Substitutions in a minibinder against a Streptomycetaceae hydrolase

Target hydrolase: MLWVPGPLRKDGSRKKPRVALVHRPKYDDWSLPKGKLDPGEGWREAALREVLEETGMHCVLGEELPTQHYRVQGRPKEVRYWAAVPTGGTFRPNREVDRLEWLPPRRAEERLTHPRDRVLIDALLELLLAERRGAHRSGGSRSSDR

Starting binder: MSLVYLFAELSARGLDAIYGDEDEEEHLKKYQEYNSKFGKYINERYNINEISEEDMIKLSEEFAEKMKKEEKQ

All structures and changes in binding described here are computational predictions, not laboratory measurements.

Design 1. S2A replaces a loop serine hydrogen-bonded to target Glu131, and E24I replaces a helix 2 glutamate salt-bridged to target Arg18. Predicted affinity is lower than for the starting binder. No reliable bound structure emerges, and losing either polar side chain could be responsible.

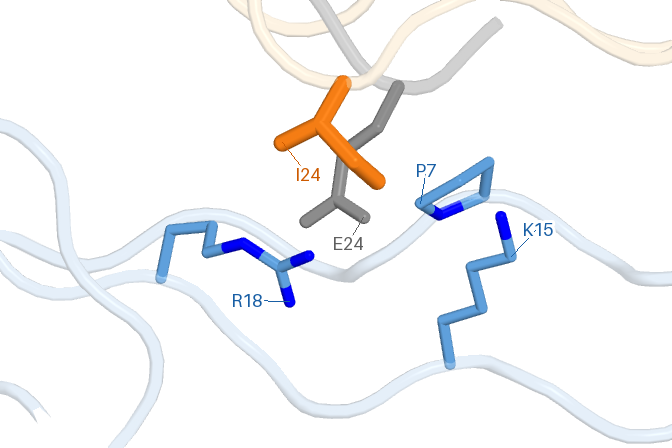
E24I near target Pro7, Lys15 and Arg18, with the old side chain gray, the new one orange and target residues blue. The close-ups each come from a single predicted structure, whose polar contacts are dashed; some don't hold up in repeat predictions, and the text doesn't count them.

Design 2. A8Y enlarges a helix 1 alanine lying against target Trp3, Pro5 and Val85, while Y31L replaces a helix 2 tyrosine touching target Val4 and Pro5. The pair underperforms the starting binder in silico. The binder's placement is uncertain; crowding at position 8 is one possible cause.

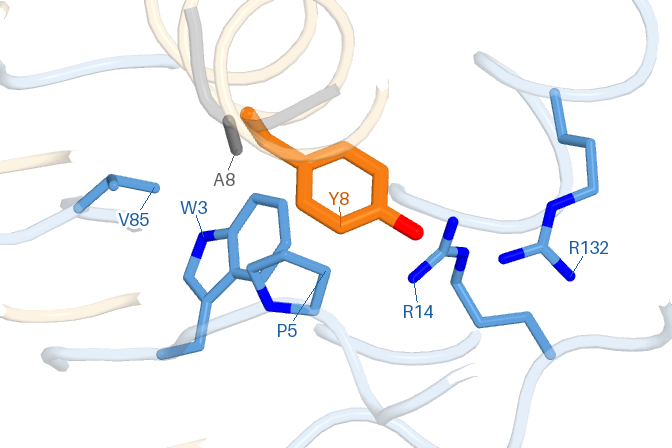
A8Y with target Trp3, Pro5 and Val85.

Design 3. M1L alters the N-terminal residue, which rests on target Ala135, and E24Y replaces the partner of target Arg18. Predicted affinity is essentially unchanged, and the starting binder is kept. Tyr24 lies against target Pro7, Lys15 and Arg18 and hydrogen-bonds to the target's Lys16 backbone, perhaps offsetting the lost salt bridge. Leu1 only grazes the target.

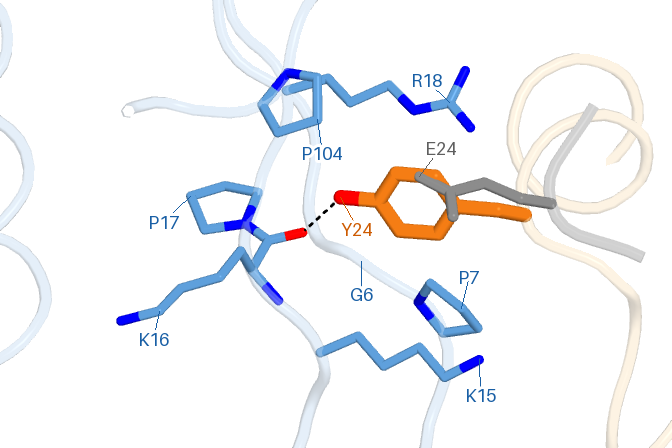
E24Y with target Pro7, Lys15, Lys16 and Arg18.

Design 4. M1Q puts a polar amide in place of the methionine beside target Ala135. The design performs like the starting binder in silico. Gln1 brushes target Glu131 and Arg142, suggesting that the methionine's packing contributes little.

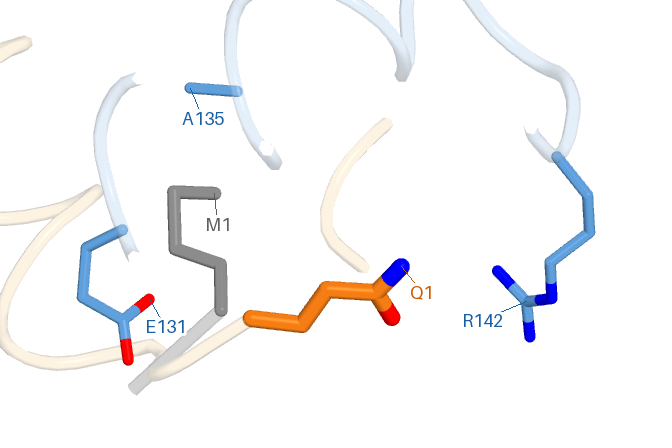
M1Q with target Glu131, Ala135 and Arg142.

Design 5. V4F enlarges a helix 1 valine contacting target Val60, Gly62 and Val85, and E24Q removes the charge facing target Arg18. Predicted affinity stays about level, so neither is retained. Phe4 reaches further, to target Trp3, Leu61, Ala83 and Ala84, and Gln24 hydrogen-bonds to Arg18. Binder Phe7 and Ala8 lose some packing, so gains and losses may cancel.

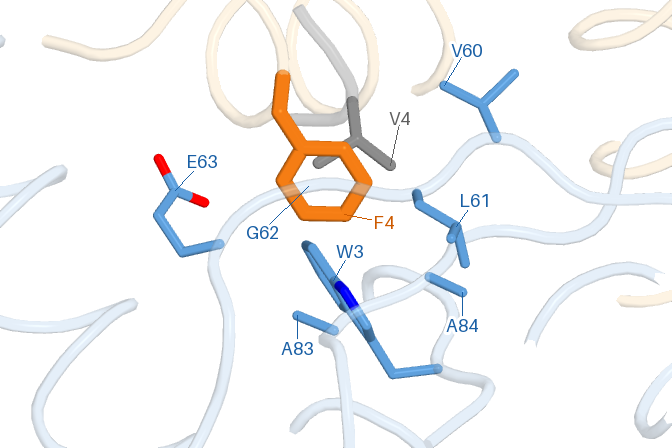
V4F with target Trp3, Val60, Leu61 and Gly62.

Design 6. A8L adds bulk against target Trp3, Pro5 and Val85, while E24L exchanges the acid paired with target Arg18 for a hydrocarbon. The design is predicted to bind more weakly than the starting binder. Without a dependable model of the complex, crowding and the missing salt bridge both remain plausible causes.

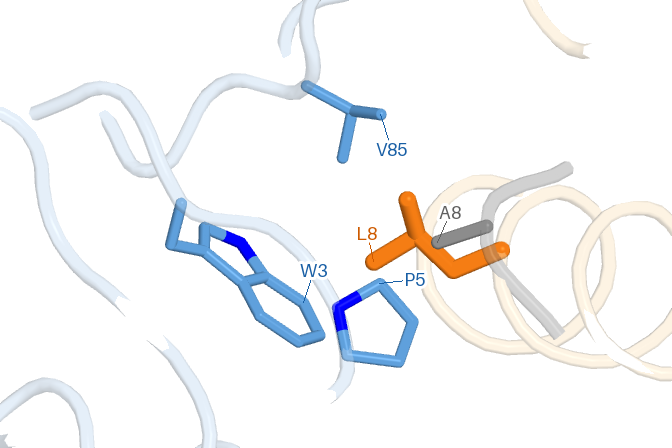
A8L with target Trp3, Pro5 and Val85.

Design 7. F7Q replaces the helix 1 ring resting on target Val85 and Thr87, and E24Q again neutralizes the partner of target Arg18. Predicted affinity decreases relative to the starting binder. The bound arrangement is unresolved, but since E24Q is tolerated in design 5, loss of the ring is the likelier cause.

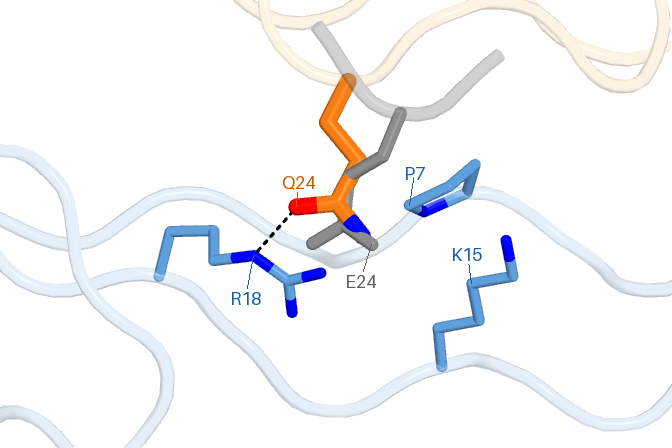
E24Q with target Pro7, Lys15 and Arg18.

Design 8. V4A trims the helix 1 valine facing Val60, Gly62 and Val85 on the target's strands. Predicted affinity increases greatly, making this the best design so far. Ala4 still touches Val60 and Val85, while binder Ser2 gains contact with target Gly62, Phe7 with target Val60, and Glu25 a salt bridge with target Arg18. The helix may settle closer, although size alone cannot explain why phenylalanine is tolerated in design 5.

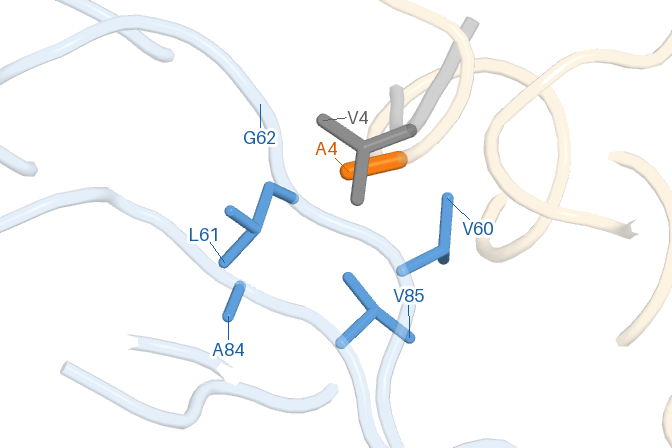
V4A with target Val60, Gly62 and Val85.

Design 9. With V4A carried forward, A8D places an acid where alanine meets target Trp3, Pro5 and Val85. The modelled interface deteriorates sharply. Asp8 has the same neighbours, so the likely cost is burying a charge among nonpolar groups that cannot replace its surrounding water.

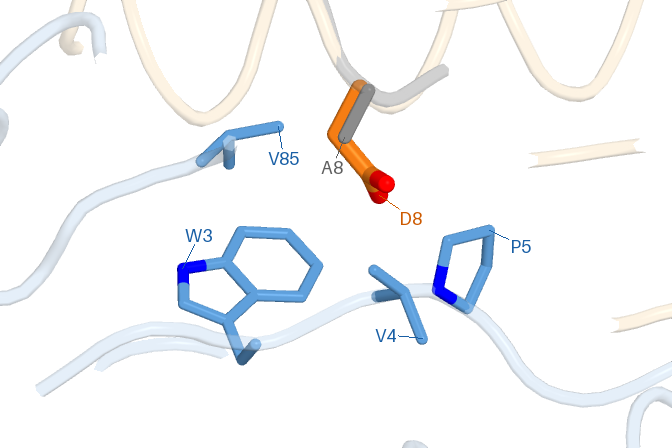
A8D with target Trp3, Pro5 and Val85.

Design 10. Y5E replaces a helix 1 tyrosine spanning target Trp3, Leu128, Glu131 and Arg132; S36D changes a helix 2 serine skimming target Thr87 to Gly89. Predicted affinity is lower than for design 8. Asp36 hydrogen-bonds to the Gly89 backbone, but Glu5 sits near target Glu131, and binder Ser2 loses its hydrogen bonds to that residue. Repulsion between the acids probably contributes.

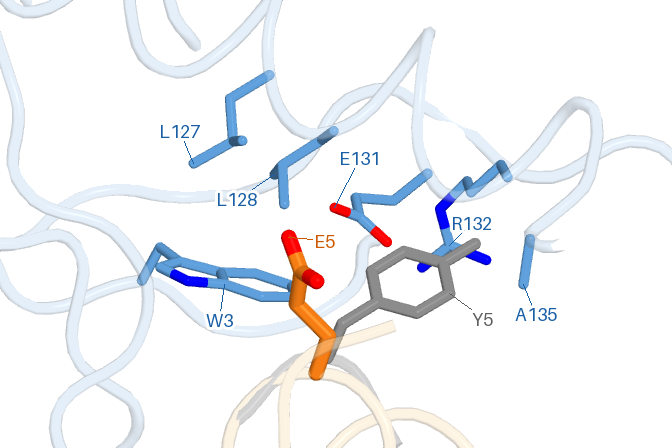
Y5E with target Trp3, Leu128, Glu131 and Arg132.

Design 11. M1H changes the residue on target Ala135, and L3I changes a helix 1 leucine in marginal contact with target Val60. The combination underperforms design 8 in silico. Ile3 remains peripheral, while His1 hydrogen-bonds to the target backbone at Glu131, Gly134 and Ala135. Lost packing at binder Ala4 and Tyr5, and the loss of its Glu25 salt bridge, may outweigh those bonds.

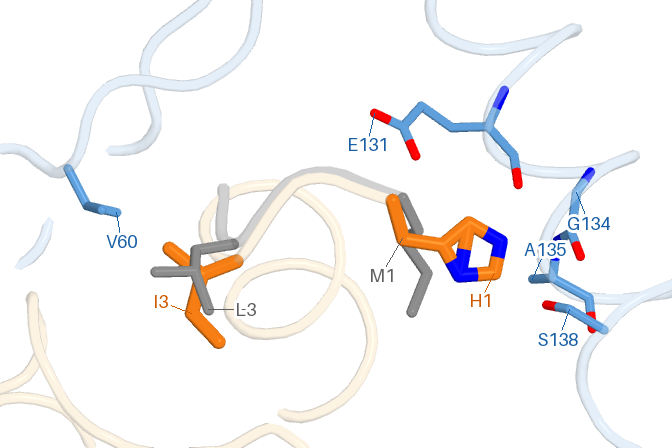
M1H and L3I with target Val60, Glu131, Gly134 and Ala135.

Design 12. D21E lengthens a loop acid lightly touching target Leu8 and Lys10, and E53K reverses a helix 3 charge that has no lasting target contact. Predicted affinity is higher than for design 8, and both substitutions are carried forward. Glu21 only brushes target Pro7 and Lys53 forms no stable contact, so the contacts do not explain the gain.

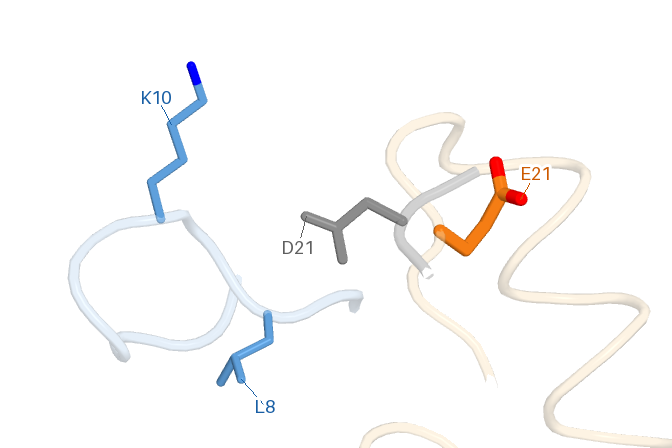
D21E with target Leu8 and Lys10.

Design 13. I48H replaces a loop isoleucine lying on target Thr87. The design is predicted to bind more weakly than design 12. His48 contacts target Val60 instead, while binder Ser2, Ala4 and Phe7 lose contacts along the same strand. The more polar ring may unsettle the packing of helix 1.

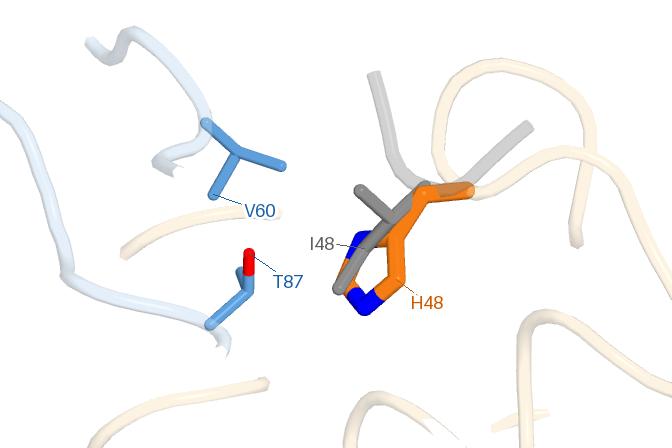
I48H with target Val60 and Thr87.

Design 14. S2H replaces the serine that touches target Gly62 and hydrogen-bonds to target Glu131; A12E replaces a helix 1 alanine seated on target Pro5. Predicted affinity is far lower than for design 12. His2 keeps the backbone hydrogen bond but lacks the side-chain one, Glu12 makes only glancing contacts, and binder Asp16 loses its salt bridge with target Arg14. Either position may need a small residue.

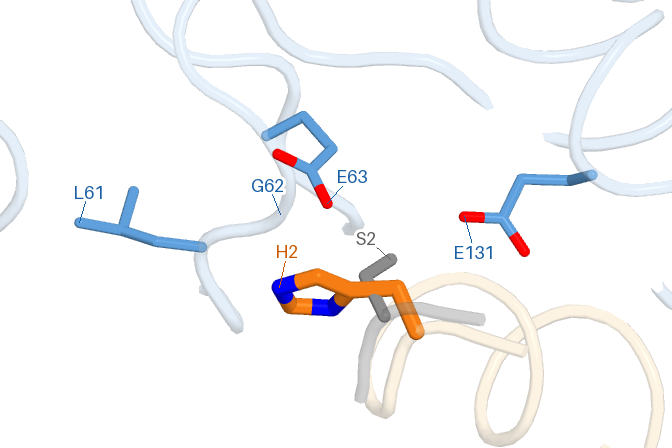
S2H with target Gly62, Glu63 and Glu131.

Design 15. In helix 2, Y31V shrinks the tyrosine on target Val4 and Pro5, and Q32L replaces a glutamine that scarcely reaches target Trp102. The modelled interface improves over design 12, giving a new best design so far. Val31 keeps the Val4 contact, and Leu32 lies against target Pro86 and Trp102. This added hydrophobic packing is a plausible reason, though neither substitution is tested alone.

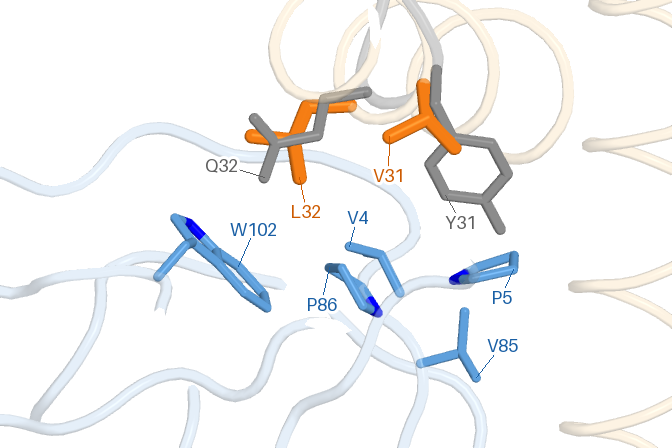
Y31V and Q32L with target Val4, Pro5, Pro86 and Trp102.

Design 16. E24M replaces the glutamate that now forms salt bridges with target Lys15 and Arg18. Relative to design 15, predicted affinity decreases. Met24 touches target Pro7 and Arg18 but forms no polar bond. The site appears to favor one, consistent with the tolerated tyrosine and glutamine designs and the poorer isoleucine and leucine ones.

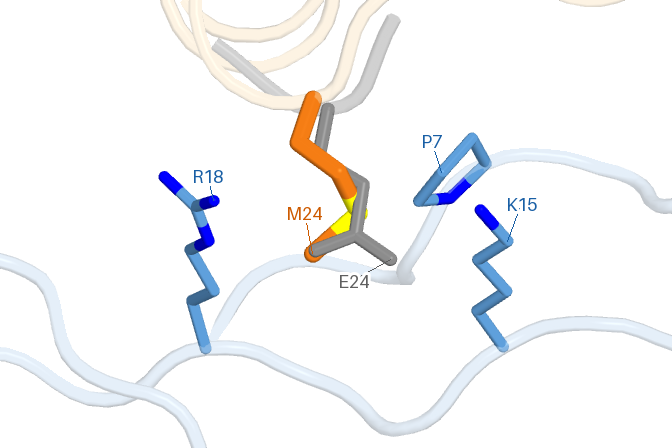
E24M with target Pro7, Lys15 and Arg18.

Design 17. K40R exchanges a helix 2 lysine, in faint contact with target Thr87, for another basic residue. Predicted affinity is about the same as for design 15, and the substitution is not kept. Arg40 is equally peripheral and carries the same charge, which probably explains the result.

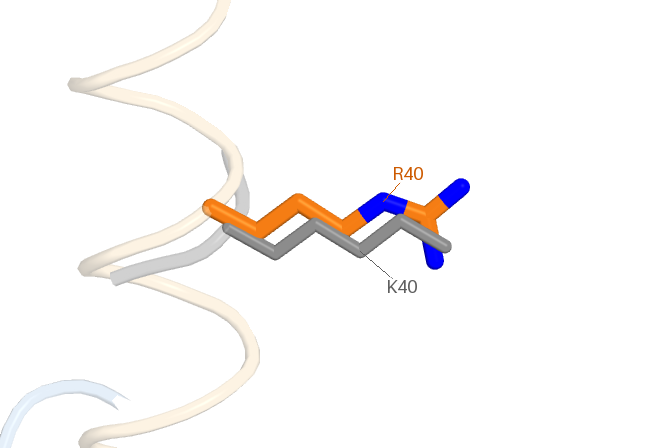
K40R, with no target residue near enough to be drawn.

The best design overall is design 15, which carries V4A, D21E, Y31V, Q32L and E53K and is predicted to bind much more tightly than the starting binder.

Final binder: MSLAYLFAELSARGLDAIYGEEDEEEHLKKVLEYNSKFGKYINERYNINEISKEDMIKLSEEFAEKMKKEEKQ

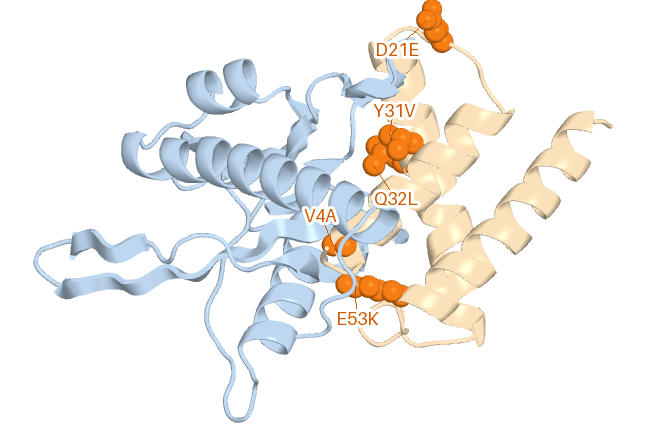
The final complex, with the target pale blue, the binder pale orange and side chains that differ from the start as orange spheres.

The predictions favor a binder whose helix 1 fits closely over the nonpolar patch of target Trp3, Pro5, Val60 and Val85. Alanine suits binder positions 4 and 8, and probably 12, with aromatic residues at 5 and 7. On helix 2, the pair Val31 and Leu32 extends hydrophobic contact to target Val4, Pro86 and Trp102. In the following loop, binder Ile48 covers target Val60 and Thr87.

Around this core, the favored binder is polar: Ser2 hydrogen-bonds to target Glu131, Asp16 pairs with target Arg14, and Glu24 pairs with target Lys15 and Arg18. Single substitutions argue against an acid at binder position 8, methionine at 24 and histidine at 48. Less certainly, paired substitutions argue against bulk at 8, acids at 5 or 12, and replacing Ser2 or Phe7. Extra contacts from a single side chain do not by themselves raise predicted affinity when other residues lose theirs.